A histidine on a β-strand, with cysteines close by, marked the site addressed on the target, a DUF1636 domain-containing protein from Roseobacteraceae. The binder was a 67-residue minibinder. Every structure and binding outcome below was a prediction from a modeled interface, and none was measured.

Target sequence: MTAILHLCATCRPGVETGPLRDALPEGVELRLHECLNACGKPVALSVQGRGTGYLFAGVDPVEDAADIAATARTYMAAPGGAIEDARPCGRLRFCLIGRLPAI

Starting binder: GEYLEEKTMTDKEGRKYILRLAKDKNGRYYVEFYDIDDDTAEFMYYLSKSFARLAYNMYKIIFKDLN

Predicted structure:
């Protein structure tokens, strides 16, 4: 099972992604984007896969790396990506903007 | 609802969709992903206009990346 993490790095130049890349489980692809109008609450992060996705803002890719990785694992384990128990997601629970329509 | 912004998008198979940033009659903001060929839509509501706009913009970026 796979997932894509979409990270908007426009408003935080020089964001280090090394800790995040090191923490991510197998099957998770990290894609960086220039989101010129998404900087209201940097950094924005979306997790996508089969089914619905989730959008987060105010995430720190360095300090939150473990929680992001845990969120990706929880998402990949959830049927249709629908997370029912968010406790493993840690601080990302407090960064949630909402779901995204399924692609 | 009142459509504030929309964008027609095409997937890699040529299927067409309309993504809309909108407000309902109660003043609540949502994003609509409309499948033109199936005449079906999914809707997601957000706590604020700012959240809805972020979701709308992020969805466009993600759709382009996947297609």
């Amino acid at each position: 099972m796979t997932a894509i993490l979409h990270l908007c790095a426009t408003c935080r130049p020089g964001v280090e992604t090394g800790p995040l890349r090191d923490a991510l489980p197998e099957g998770v692809e990290l894609r960086l984007h220039e989101c010129l109008n998404a900087c209201g609450k940097p950094v924005a992060l979306s997790v996508q896969g089969r089914g619905t996705g989730y959008l987060f803002a105010g995430v720190d890719p360095v300090e939150d790396a473990a929680d992001i990785a845990a969120t990706a694992r929880t998402y990949m384990a959830a049927p249709g990506g629908a997370i029912e128990d968010a406790r493993p997601c840690g601080r990302l629970r407090f960064c949630l903007i909402g779901r995204l329509p399924a692609i | 609802g009142e459509y504030l912004e929309e964008k027609t998008m095409t997937d890699k198979e040529g299927r067409k969709y309309i993504l809309r940033l909108a407000k309902d009659k109660n003043g609540r903001y949502y994003v609509e992903f409309y499948d033109i060929d199936d005449d079906t839509a999914e809707f997601m509501y957000y706590l604020s206009k700012s959240f809805a706009r972020l979701a709308y913009n992020m969805y466009k970026i993600i759709f382009k990346d996947l297609n």

At the start, the binder's third and fourth strands lay against the target's I97 to P101 stretch, while its helix crossed the sheet bearing the target's H6, S46 and L55. Each design added substitutions to the best binder so far, the incumbent, and was compared with it.

The first design combined V31N, Y46L and M58L, and the predicted call was reduced binding. No reliable pose emerged. Binder V31 had made no steady contact, but Y46 had packed on the target's I97 and G98 and hydrogen-bonded to the R99 backbone, a bond leucine's side chain cannot make. On the helix, M58 had touched the target's H6, S46 and L55.

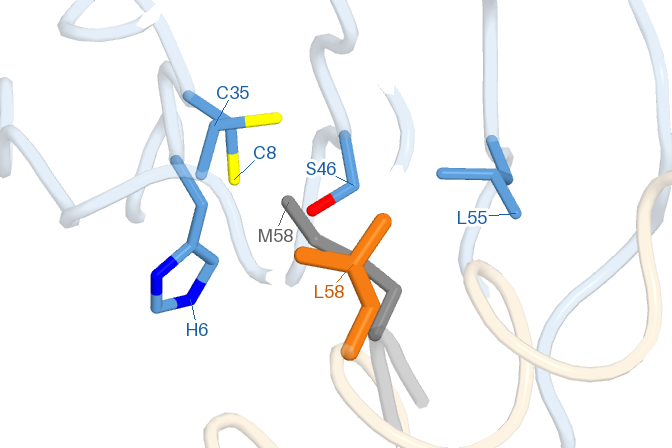
M58L near target H6, S46 and L55, with the old side chain gray, the new one orange and target residues blue. Each close-up shows one of several predicted models, with close polar atoms joined by dashes; only those that persist from model to model count as bonds in the text.

Carrying F33Q and Y46R, the modeled complex appeared less stable than the incumbent's, and the binder could not be placed with confidence. Both substitutions took aromatic rings from its strands, where F33 had rested on the target's P101 and Y46 on I97 and G98. Flexible polar side chains may have covered that nonpolar patch poorly.

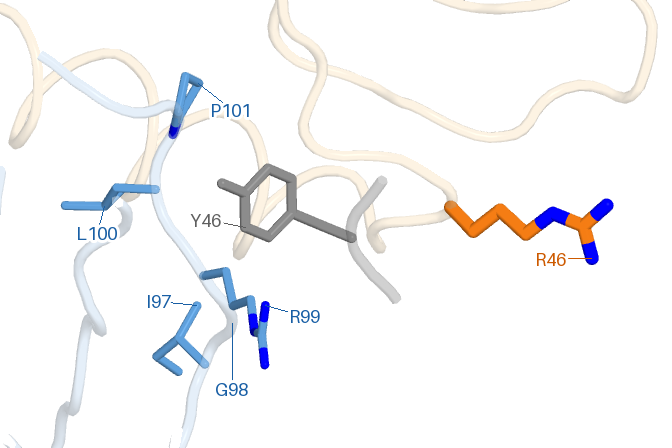
Y46R, laid onto the earlier design's pose, beside target I97 to P101.

For F33Y, M58F and D65S, the predicted consequence was a large gain in complex formation. Binder F58 kept methionine's contacts and also reached the target's C8, C35, A44 and L45, suggesting that a broad ring filled this hollow better. Y33 stayed on target P101. S65 traded a salt bridge with target R31 for hydrogen bonds to it, and binder L66 gained target H6. No substitution was isolated, and all were carried forward in the new incumbent.

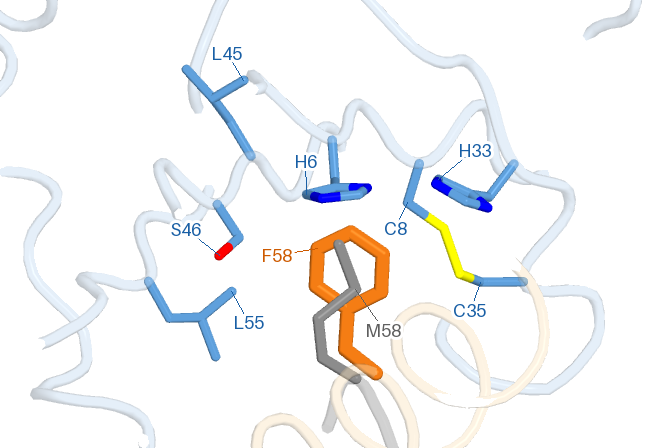
M58F among target H6, C8, C35, L45, S46 and L55.

With I61R and L66N, predicted binding weakened sharply. At binder position 61, arginine kept the target's H33 but exchanged C35 for L36, and F58 lost C35 too. N66 hydrogen-bonded to target R31 and kept I103 but left H6. The new polar contact, and added packing of binder I62 on target Q48, apparently did not repay the lost hydrophobic cover.

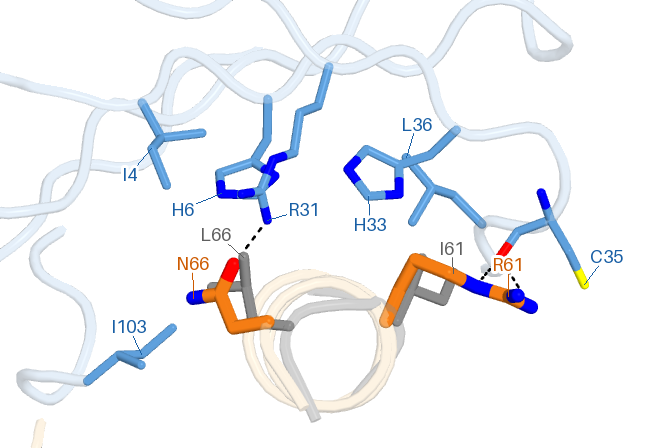
I61R and L66N near target H6, R31, H33, C35 and I103.

Next came M44N and Y59T, with a predicted call of essentially unchanged binding. Binder N44 kept the target's R99 but lost P101. T59 held only P101, giving up tyrosine's packing on L100 and I103 and its hydrogen bond to the A102 backbone. Binder E42 picked up a bond to that backbone, perhaps compensating, while L66 left target H6. The incumbent stayed.

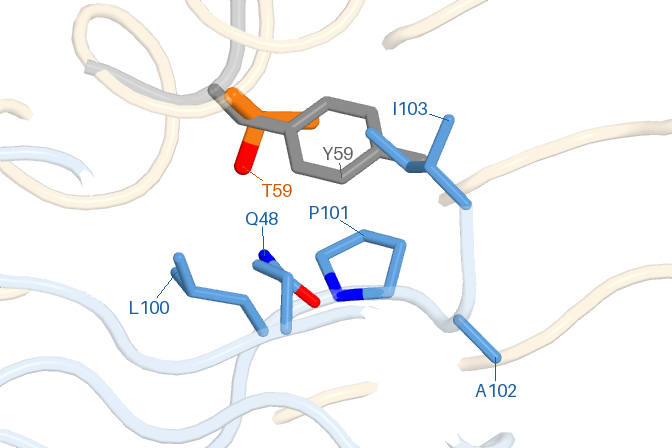
Y59T beside target L100, P101, A102 and I103.

The complex carrying F58H, I62M and F63I was predicted to be less stable than the incumbent's. The pose shifted. Binder H58 hydrogen-bonded to the target's S46 and kept L55, but lost the rest of the hollow, which may suit a nonpolar ring better. M62 moved from target H6 toward Q48 and L100, and position 63 only grazed I103 either way. Contacts elsewhere were both gained and lost.

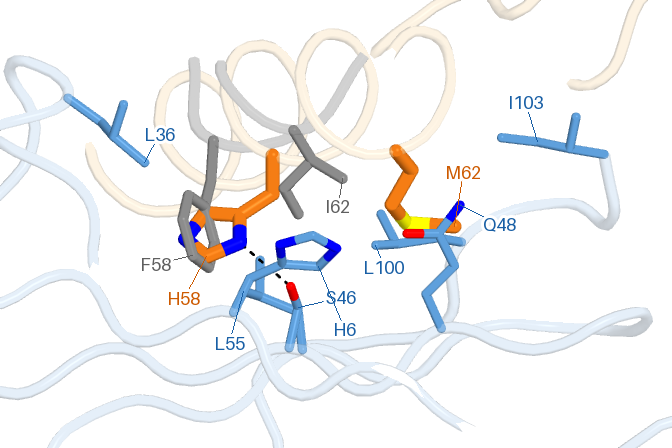
F58H and I62M near target H6, S46, Q48, L55 and L100.

Y46F, F51D and F58M brought a predicted loss in complex formation. Without the hydroxyl, binder F46 kept the target's I97 but lost G98 and the bond to the R99 backbone. M58 touched only target L55, and S65 lost a hydrogen bond to target R31. On the helix, D51 stayed against target I97 and formed a salt bridge with K41, but any benefit seemed outweighed.

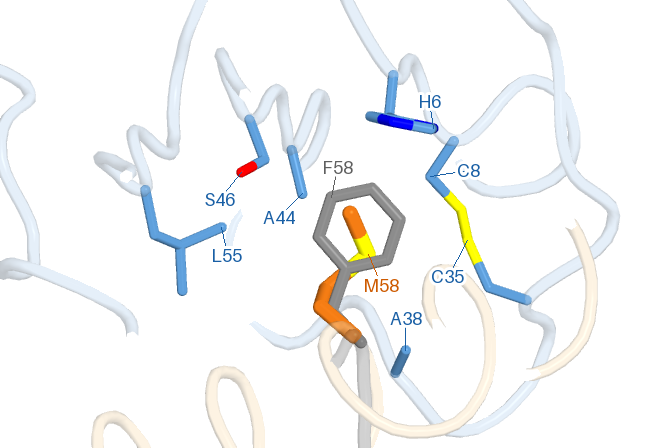
F58M among target H6, C8, C35, A44, S46 and L55.

With E42M and Y46M, modeled binding fell steeply and no dependable pose was found. Binder E42 had only brushed the target's P101, so the likelier cause was the loss of Y46, whose ring and hydroxyl methionine could not reproduce.

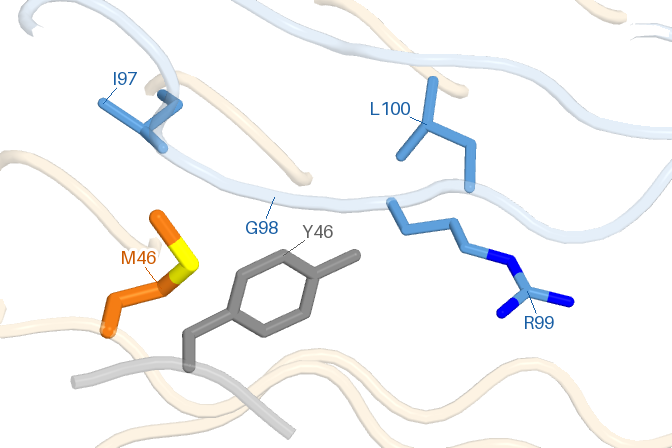
Y46M beside target I97, G98, R99 and L100.

For L54Y and L66R, the predicted call was greatly reduced binding, with the binder's placement left uncertain. Its L54 had sat against the target's A38, L55 and I97, and its L66 against H6 and I103. Tyrosine may have been too bulky for the first spot, or arginine too polar for the second.

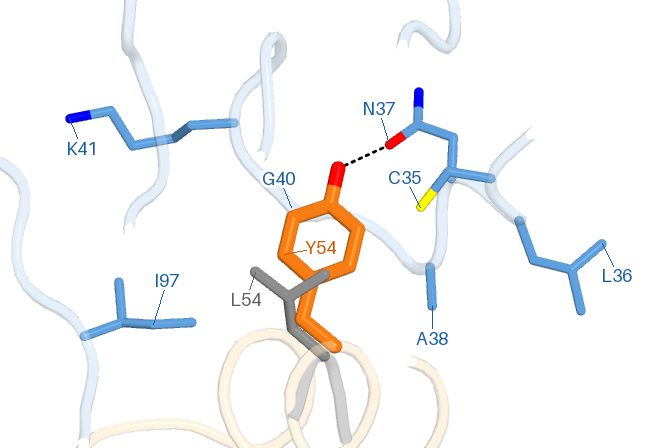
L54Y near target C35, A38, K41 and I97.

Carrying Y33F, I61N and I62M, the modeled complex appeared far less stable than the incumbent's. Binder F33 still lay on the target's P101, and M62 kept H6 and I103 while adding Q48. The clearest loss was at position 61, where asparagine bonded to the target's E34 backbone but abandoned H33 and C35. As with arginine earlier, a polar group seemed a poor replacement for isoleucine.

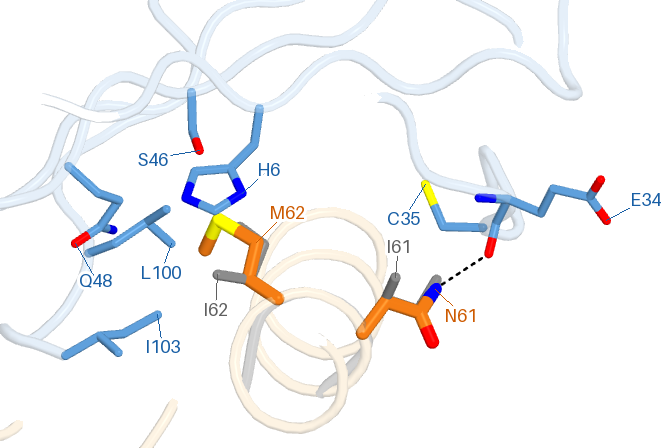
I62M and I61N near target H6, E34, C35, Q48 and I103.

The computed consequence of I62Y and S65I was a large loss, and the model settled on no convincing pose. Tyrosine may have crowded the space that binder I62 occupied by the target's H6 and I103, while isoleucine at 65 removed the hydroxyl beside target R31.

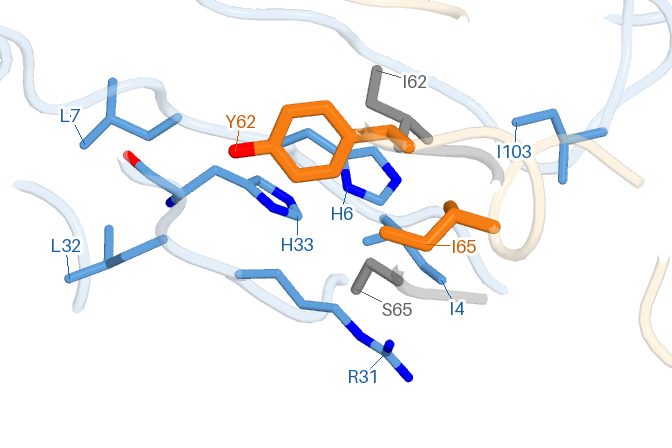
S65I and I62Y, laid onto the earlier design's pose, near target H6, R31, H33 and I103.

With E42A, F51S and F58Y, predicted binding dropped heavily, again without a trustworthy pose. Binder E42 had contributed little contact, but serine removed the ring of F51 from the target's I97, and tyrosine added a hydroxyl to the closely surrounded ring at 58. Either could have been costly.

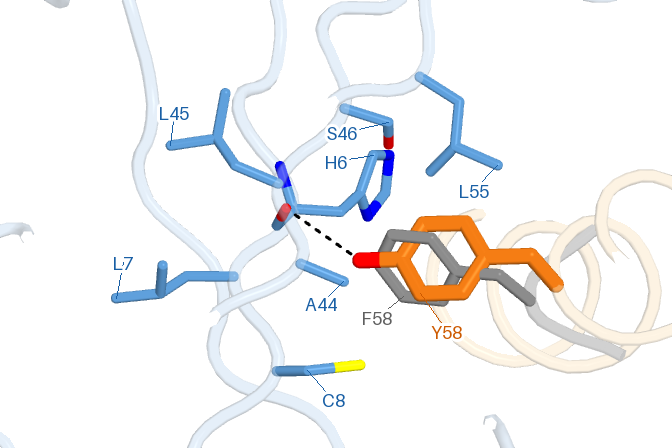
F58Y among target H6, C8, A44, L45, S46 and L55.

The following design paired M44N with F51D, and the predicted call was enhanced binding. Binder D51 formed a salt bridge with the target's K41 while still touching I97. N44 kept target R99 and lost P101, and S65 lost a hydrogen bond to target R31. Charge pairing was the plausible source of the gain, this time with Y46 and F58 intact, though neither substitution was tested alone. Both were kept, and this became the incumbent.

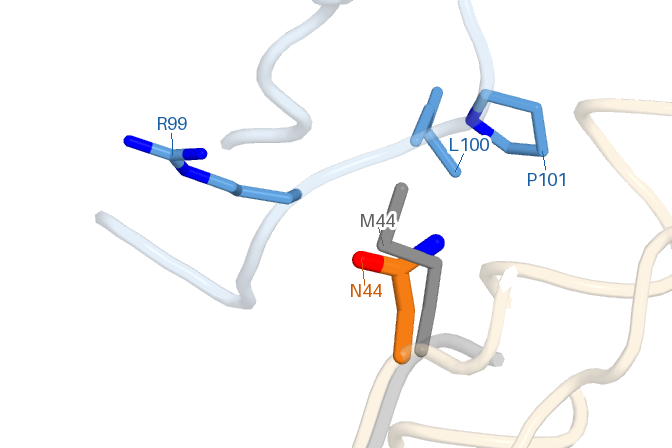
M44N beside target R99, L100 and P101.

Once it carried E42Q, A55L and Y59F, the complex was predicted to be much less stable, and its arrangement could not be resolved. Binder E42 had packed on the target's P101. Phenylalanine at 59 could not bond to the target's A102 backbone, but that bond had also been lost in the tolerated T59 design. Crowding was another candidate, since binder A55 had faced target L55 and L100, just grazing them.

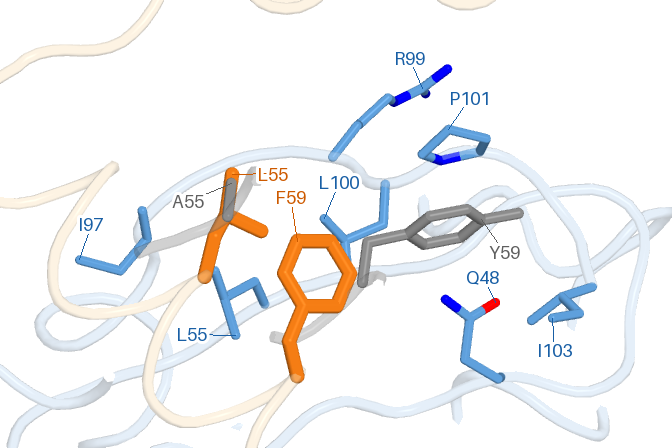
Y59F and A55L, laid onto the earlier design's pose, near target L55, L100, P101 and I103.

A55R and I62V meant a large predicted loss in complex formation, with no credible pose. Arginine put a long, charged side chain where the binder faced the target's nonpolar L55 and L100. Valine shortened the binder side chain that had packed on target H6. Their effects could not be separated.

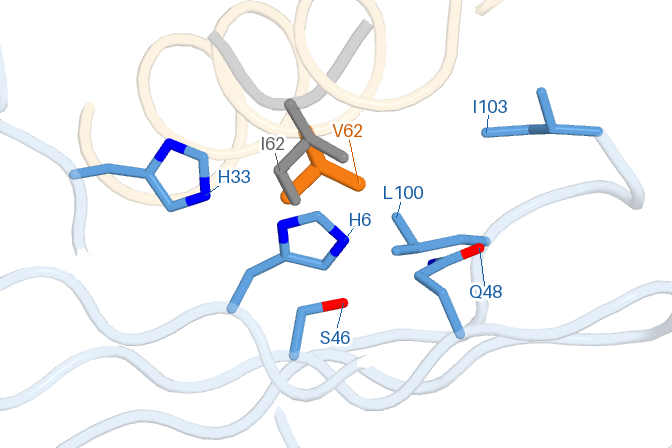
I62V near target H6, S46, Q48, L100 and I103.

With A55Y, F58Y and L66E, modeled binding weakened greatly. Binder Y55 packed on the target's L55 and I97, but Y58 retained only A44 and L55, and E66 left I103 and scarcely reached H6 and R31. The binder's strands suffered too, N44 losing target R99 and Y46 losing G98 and its backbone bond. The added bulk may have wedged the surfaces apart.

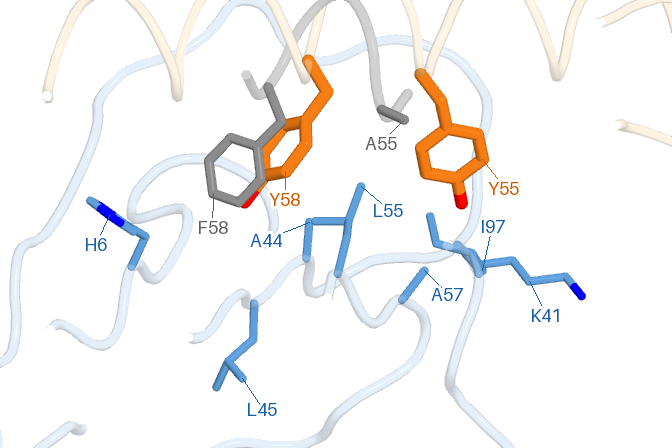
F58Y and A55Y near target H6, A44, L45, L55 and I97.

F58Q and I62Y drew a predicted call of much weaker binding and yielded no well-defined complex. Glutamine withdrew the binder's ring from the hollow around the target's S46 and L55, and tyrosine again replaced the compact isoleucine next to target H6. Both changes plausibly spoiled the fit of the helix.

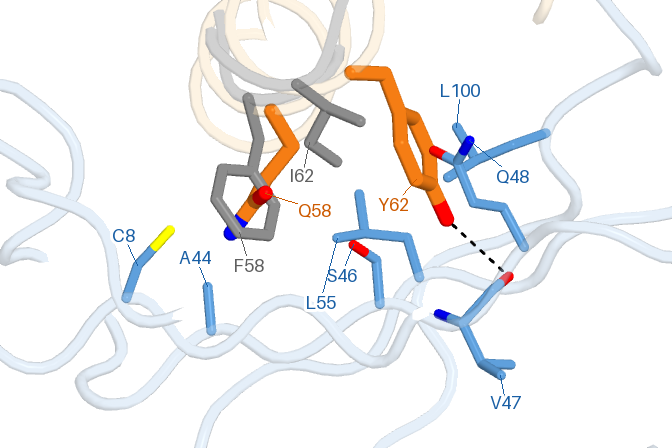
F58Q and I62Y near target C8, A44, S46, Q48 and L55.

Carrying D51Q and A55S, the modeled complex appeared far less stable than the incumbent's. Neutral Q51 still touched the target's I97 but lost the salt bridge with K41. Binder S55, like alanine, only skimmed target L55 and L100, while L54 gained target A44 and F58 gained C8. The result supported a role for the salt bridge, although serine's polarity may also have cost something.

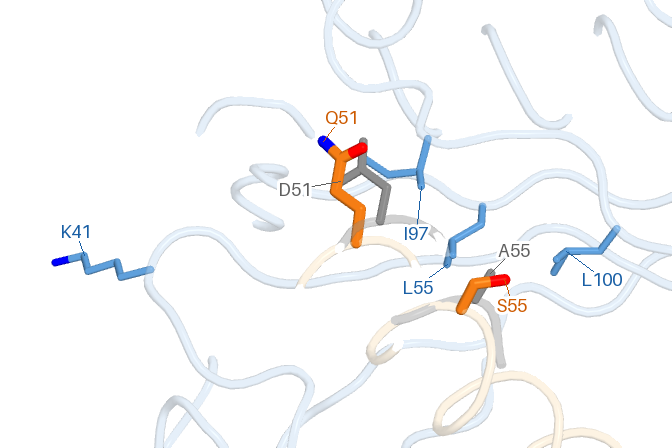
D51Q and A55S beside target K41, L55, I97 and L100.

The best design overall was the one that added M44N and F51D to F33Y, M58F and D65S. It was predicted to bind far better than the starting binder, with a confidently modeled interface.

Final binder: GEYLEEKTMTDKEGRKYILRLAKDKNGRYYVEYYDIDDDTAEFNYYLSKSDARLAYNFYKIIFKSLN

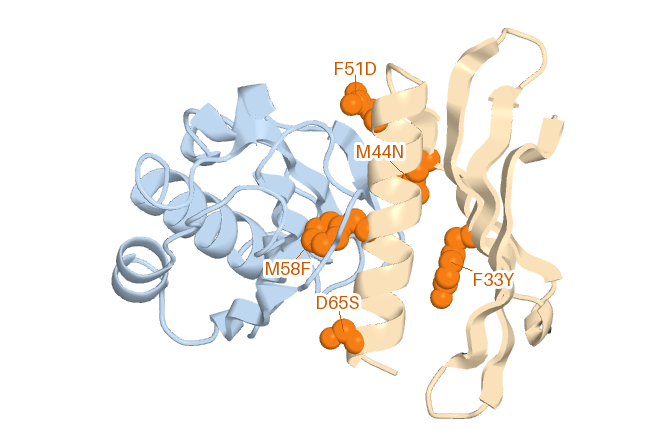
The final complex, with the target pale blue, the binder pale orange and side chains that differ from the start as orange spheres.

Because substitutions always came in groups, the preferences at single positions remained inferences. The predictions favored phenylalanine at binder position 58, filling the hollow lined by the target's H6, C35, A44, S46 and L55. They also favored tyrosine at 46, covering target I97 and G98 and bonding to the R99 backbone, and aspartate at 51, opposite target K41. Around these, the better designs kept aliphatic side chains at binder positions 54, 61, 62 and 66, a small alanine at 55, and an aromatic ring at 33 on target P101. Positions 44 and 59 looked more forgiving, and the salt bridge from 65 to target R31 appeared dispensable.

The changes to avoid, by these predictions, were replacing binder Y46 or F58 even with close relatives, adding bulk at 54, 55 or 62, and trading hydrophobic packing at 61 or 66 for polar groups.